# Nanobody substitutions against an IS1595 family transposase

A phenylalanine just past a pair of loop cysteines marks this site on the IS1595 family transposase from the Spiroplasma endosymbiont of Notiophilus biguttatus. The starting nanobody meets it with framework and CDR3 side chains, while the middle of CDR3 reaches a hydrophobic patch bordered by charged residues. All structures and outcomes here are computed predictions of binding, not measurements.

Target sequence: MNILDIINKFPNQESCIKFLEEIRWNNKPKCLFCFSEKVNSVLKESRYKCKKCHKFFSVTAQTIFHHTRVPLQKWFILIVLMANAKKSLSSSQASRDLNLRLATVWKMMHKIRKAMANDEIRLTA

Starting nanobody: QVQLQESGGGLVQAGGSLRLSCTTSGLISRISVMSWFRQAPGEEREFVGAILLLDDSPDYADSVKGRFTISRDNAKNTFYLQMNSLKTEDTAVYYCAARRITVLSPKPDQTYWGQGTQVTVSS

Backbone model:
């Protein structure tokens, strides 16, 4: 999978969220806190409220994307770049390619490396 | 496989404090979240708190905020629940849970449970 594939398949934030919803829980979310299946979708906020424990959560909760202000498409692109690199990917080059501050990219790359080491991320064909 | 064992439960007076431990073993490097739950007799299991292992971000149920604290000791593979200002309503069996979360993989999330430890708060 390459960058063009990501841009074509995930043109906006909504398409990225839809993909994560499908992968993480097959569009059948359960409360991340109490595991109740009784959850309500919060219209236009891409998150859920549990009817049992009343906590809010989203498909990105408890993941490397938690509280990110970076568009998910840029996260997906960075993951593909890091997975496809034959040698270490420069954070400076990724910063330029994604138009993100160097410190932001450095933190993102750190989280991605930890997630890959913990087998939390697998790229599918 | 992850194995969890809770300890530290017991009888304590209202207003007192107790620290629960959850010792983990097995494939713990693959765990994303550690959580505490509790279940009182005749009630459904209730979320108490969780900690995201990637950055130690905690989250607590409203009923325990400010009174309970989750922490960990990586050297001992142990997670703690520090319970202060205990109330009779906190009486329950307390469970720790470990959860593996996958974000860009078709594998479902996995949750592993301990056997529980009894906490009784007397007035």
């Amino acid at each position: 999978m390459n960058i063009l594939d990501i841009i074509n398949k995930f043109p906006n934030q909504e398409s990225c969220i839809k993909f994560l919803e499908e992968i993480r829980w097959n569009n059948k979310p359960k409360c991340l806190f109490c595991f109740s299946e009784k959850v309500n979708s919060v219209l236009k906020e891409s998150r859920y409220k549990c009817k049992k424990c009343h906590k809010f959560f989203s498909v990105t909760a408890q993941t490397i994307f938690h509280h990110t202000r970076v568009p998910l498409q840029k996260w997906f692109i960075l993951i593909v770049l890091m997975a496809n690199a034959k040698k270490s990917l420069s954070s400076s080059q990724a910063s330029r390619d994604l138009n993100l501050r160097l410190a932001t990219v450095w933190k993102m790359m750190h989280k991605i490396r930890k997630a890959m080491a913990n087998d939390e991320i697998r790229l599918t064909a | 496989q992850v194995q969890l064992q809770e300890s530290g439960g017991g009888l304590v007076q209202a207003g007192g404090s107790l620290r629960l431990s959850c010792t983990t073993s097995g494939l713990i490097s693959r765990i994303s979240v550690m959580s505490w739950f509790r279940q009182a007799p005749g009630e459904e299991r209730e979320f108490v708190g969780a900690i995201l292992l990637l950055d130690d971000s905690p989250d607590y149920a409203d009923s325990v905020k400010g009174r309970f604290t989750i922490s960990r000791d990586n050297a001992k593979n142990t997670f703690y629940l520090q319970m202060n200002s205990l109330k009779t309503e906190d009486t329950a069996v307390y469970y720790c849970a470990a959860r593996r979360i996958t974000v860009l993989s078709p594998k479902p999330d996995q949750t592993y449970w301990g056997q529980g430890t009894q906490v009784t708060v007397s007035s």

Numbering is sequential along each chain rather than by an antibody scheme. Substitutions are always in the binder.

## Trial 1: L104E

L104E comes out behind the starting design in the prediction. The CDR3 leucine nestles among target F19, L20, F76 and I121, and its backbone hydrogen-bonds to target R122. The variant cannot be placed reliably, but burying a carboxylate among these hydrophobic residues is probably costly.

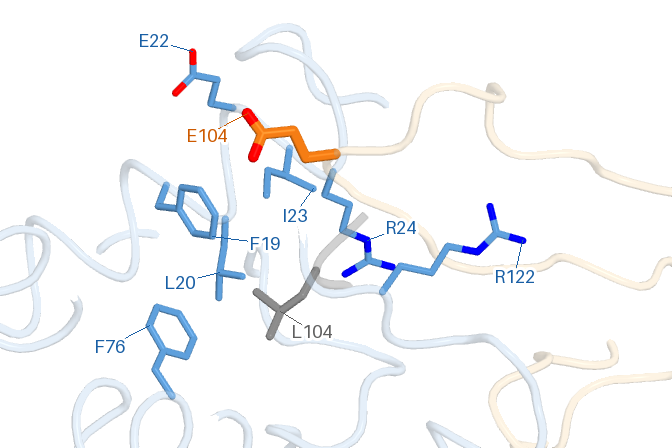
L104E laid onto the earlier pose, with the old side chain gray, the new one orange and target residues including F19, L20 and F76 blue. In every panel, a dashed line is a polar contact in that particular model; only those that persist from model to model count as bonds in the text.

## Trial 2: D59L+T102N

The prediction puts D59L+T102N behind the starting design. In CDR2, D59 rests on target F33 and forms a salt bridge with target K55, while T102 in CDR3 only grazes target R24 and E120. The variant's pose is uncertain. Leucine cannot keep the salt bridge, though either substitution could be responsible.

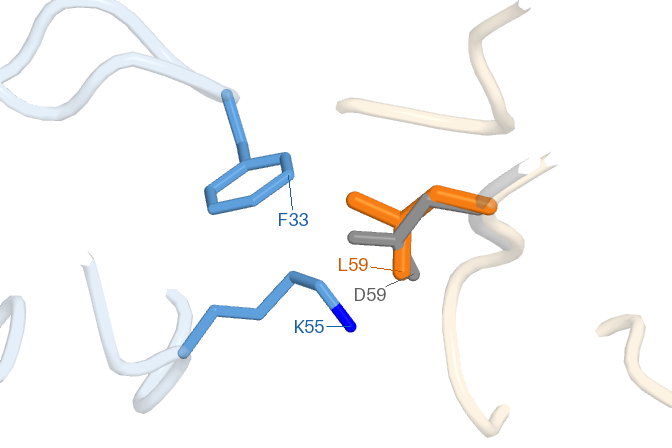
D59L laid onto the earlier pose, beside target F33 and K55.

## Trial 3: R99K

R99K comes out ahead in the prediction and becomes the running best. The CDR3 arginine hydrogen-bonds to the backbone of target L32 and lies against target F35, whereas lysine hydrogen-bonds to target Q62. The slimmer side chain may fit more easily while keeping the charge.

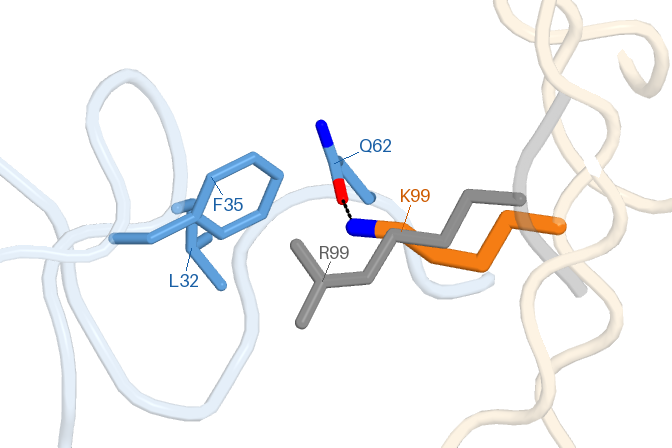
R99K with target L32, F35 and Q62.

## Trial 4: P106R

With P106R, the design moves ahead in the prediction, and the substitution is kept. Proline hardly reaches target I23, but arginine lies against it, probably using its long aliphatic stem. Elsewhere, binder V33 and L52 gain contact with target L32, and binder F47 with target C53.

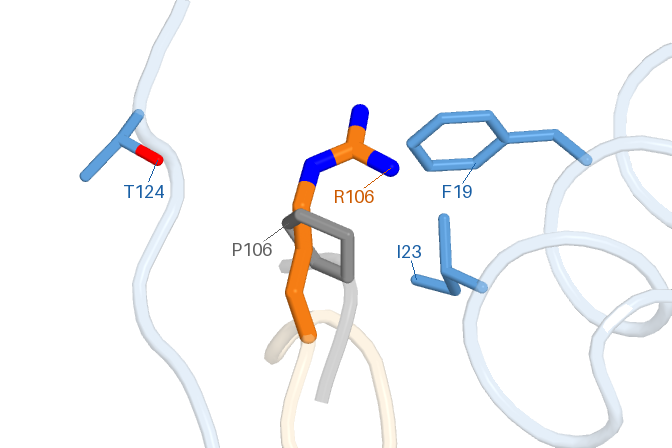
P106R with target F19, I23 and T124.

## Trial 5: S32T

S32T falls behind the running best in the prediction. The CDR1 serine only brushes target Q62, whereas threonine, with its extra methyl group, settles against it. That added contact does not explain the result.

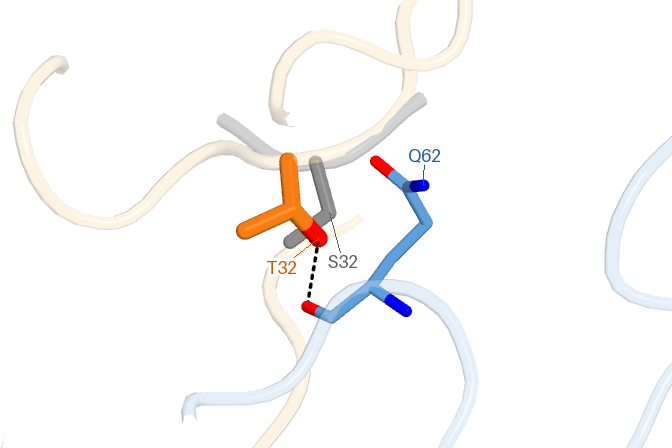
S32T beside target Q62.

## Trial 6: D109M

D109M comes out far behind in the prediction. The CDR3 aspartate sits against target R24 in a salt bridge, and no dependable pose emerges with methionine. Leaving the target's arginine without its countercharge is the likely cost.

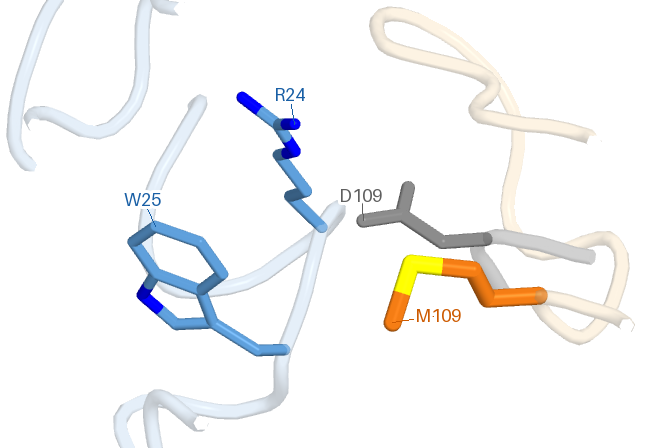
D109M with target R24 and W25.

## Trial 7: V103Q

The prediction places V103Q behind the running best. Valine rests on target T63 and F65. Glutamine keeps T63 and adds target I64, E120 and I121, with hydrogen bonds to E120 and the I64 backbone, but leaves F65. Binder V33, S35 and F37 also lose contacts along target L32 to C34. The new polar bonds apparently do not make up for a compact hydrophobic fit.

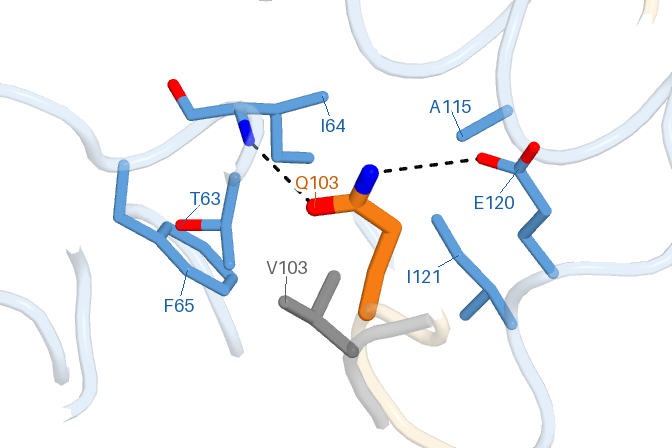
V103Q with target T63, I64, F65, E120 and I121.

## Trial 8: T111V

T111V comes out ahead in the prediction and is carried forward. Both side chains lie against target F35, but valine has a methyl in place of the hydroxyl, which probably suits the aromatic ring better. Binder K99 also gains a hydrogen bond to the backbone of target C31, while binder L104 loses touch with target L123.

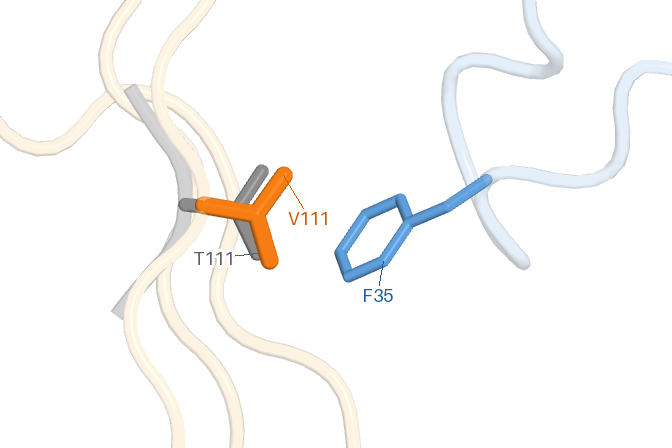
T111V beside target F35.

## Trial 9: T102R+S105N

The pair T102R+S105N finishes ahead in the prediction, and both join the running best. Where T102 touches target E120, arginine also reaches target D119 and forms a salt bridge. S105 has only glancing contacts, while asparagine hydrogen-bonds to the side chain and backbone of that same aspartate. Binder L104 gains a backbone hydrogen bond with target E120. Both new residues plausibly suit this acidic stretch, but the trial does not separate them.

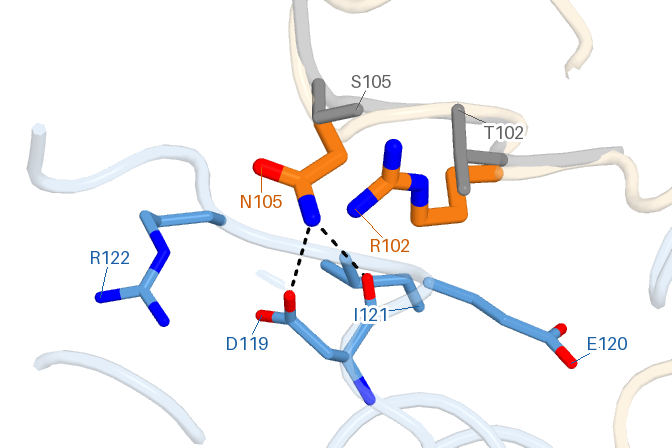
T102R+S105N with target D119, E120, I121 and R122.

## Trial 10: R30Y+V103N

R30Y+V103N lands far behind in the prediction. In CDR1, tyrosine turns a faint contact with target N118 into packing and a hydrogen bond. Asparagine at 103 bonds to the backbone of target I64 but gives up valine's contact with target F65, and binder R102 loses target D119 and E120. The resemblance to V103Q suggests that a polar residue fits poorly here, although R30Y may share the blame.

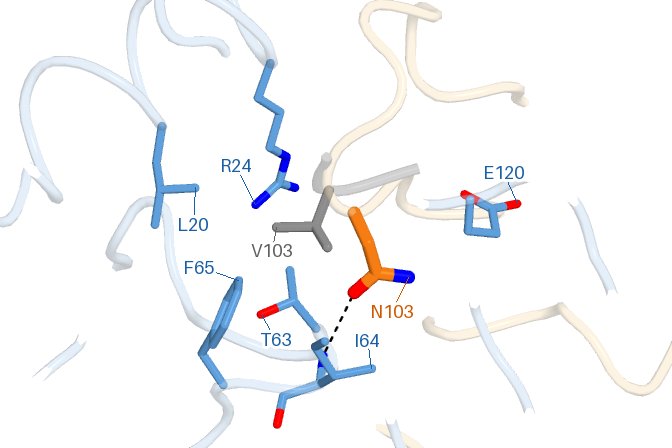
V103N with target residues including T63, I64, F65 and E120.

## Trial 11: L104Q

L104Q comes out behind the running best in the prediction. Leucine contacts target F19, L20, F65, F76, I121 and L123. Glutamine keeps only I121 of these and turns toward target D119 and R122, while binder R102 and N105 lose bonds to D119. Taken with L104E, this suggests that the patch favors a hydrophobic side chain over even an uncharged polar one.

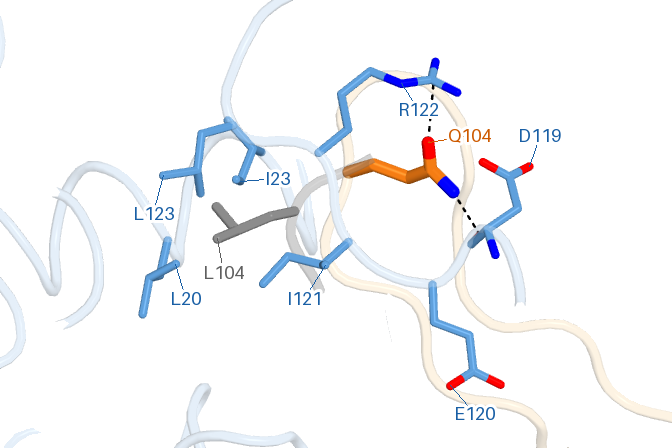
L104Q with target residues including L20, D119, I121 and R122.

## Trial 12: S32N+R102G

In the prediction, S32N+R102G ends up far behind. Asparagine trades serine's slight touch on target Q62 for a hydrogen bond to target E120. Glycine forfeits arginine's packing on target D119 and E120, along with the salt bridge, and binder L53 and L54 lose backbone hydrogen bonds to target Q62. Lost charge pairing and a looser CDR3 are plausible causes, but neither substitution is tested alone.

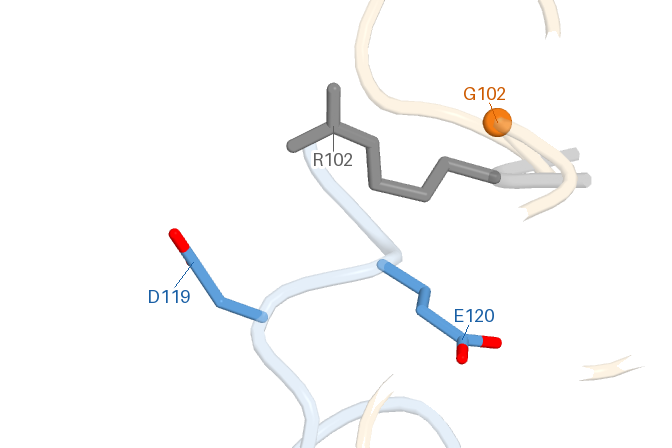
R102G with target D119 and E120.

## Trial 13: P108G

P108G pulls ahead in the prediction and gives the new running best. Proline skims target I23 and R24, and glycine skims only R24, so direct contact explains little. A more flexible backbone may let CDR3 resettle: binder I101 gains target Q62 and binder V103 gains target L20, although binder L104 loses target F65 and F76. Binder R106 also escapes the like charge of target K9.

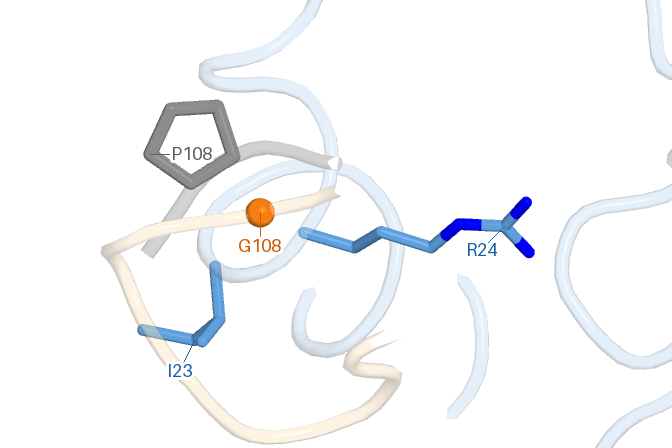
P108G with target I23 and R24.

## Trial 14: R100Q

R100Q comes out about level in the prediction, so arginine stays. Either residue hydrogen-bonds to the backbone of target N118, suggesting that this contact needs no charge. The salt bridge between binder R106 and target E22 disappears without evident cost.

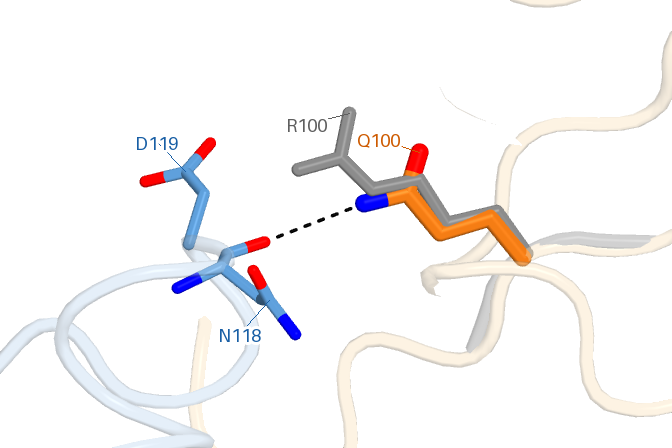
R100Q with target N118 and D119.

## Trial 15: L54I

L54I leaves the prediction essentially unchanged and is not kept. Both isomers lie against target Q62 and H66 and hydrogen-bond to Q62 through their backbone. The branching of this CDR2 side chain seems to matter little.

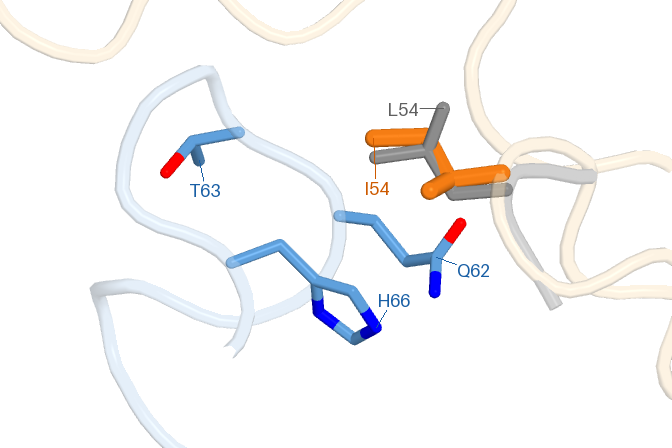
L54I with target Q62, T63 and H66.

## Trial 16: N105S

The reversion N105S roughly ties with the running best in the prediction, and asparagine remains. Serine gives up the hydrogen bonds to target D119 and the packing against target R122, and binder R106 loses its salt bridge to target E22. Asparagine therefore looks dispensable, which hints that T102R drives the gain in trial 9, though the background now includes P108G.

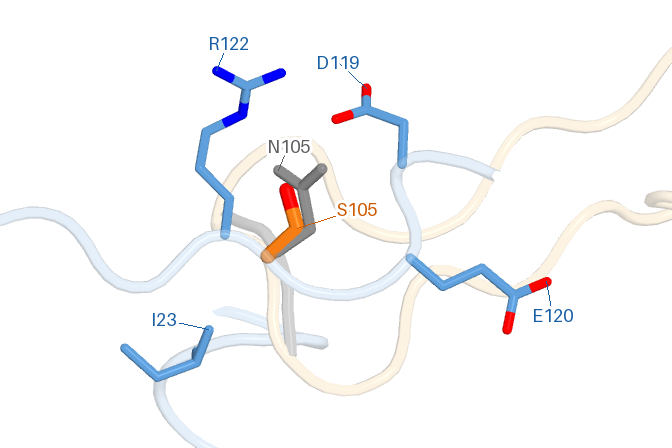
N105S with target I23, D119, E120 and R122.

## The final design: R99K+T102R+S105N+P106R+P108G+T111V

The overall best is the design from trial 13, which comes out far ahead of the start in the prediction and has a confidently modelled interface. All its substitutions lie in CDR3.

Final nanobody: QVQLQESGGGLVQAGGSLRLSCTTSGLISRISVMSWFRQAPGEEREFVGAILLLDDSPDYADSVKGRFTISRDNAKNTFYLQMNSLKTEDTAVYYCAAKRIRVLNRKGDQVYWGQGTQVTVSS

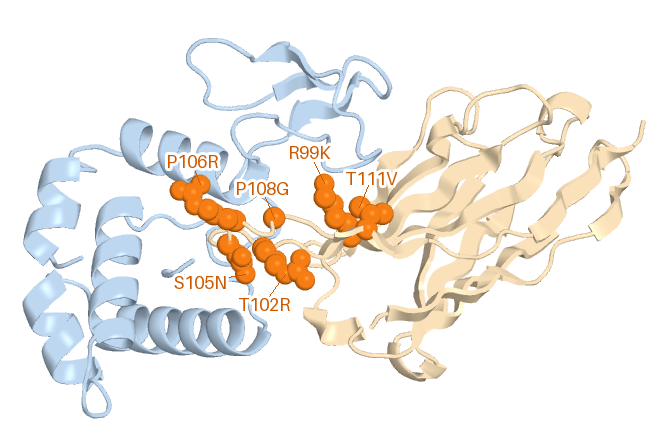
The final complex, with the target pale blue, the binder pale orange and the side chains that differ from the start as orange spheres.

## What this target wants from a binder

The predictions favor hydrophobic side chains in two areas. Binder V103 and L104 cover the patch around target F19, L20, F65 and I121. Binder F37, F47, L52 and V111 cover the loop from target L32 to F35, with valine preferred to threonine at 111.

Around these areas, the favored designs pair opposite charges: binder D109 with target R24 most clearly, and, less certainly, binder D59 with target K55 and binder R102 near target D119 and E120. The final model retains only that arginine's packing on E120. Lysine at 99, arginine at 106 and glycine at 108 are also favored, while positions 54, 100 and 105 tolerate the alternatives tried.

The predictions argue against polar residues at binder 103 or 104, even when they add hydrogen bonds, and against removing the acid at 109.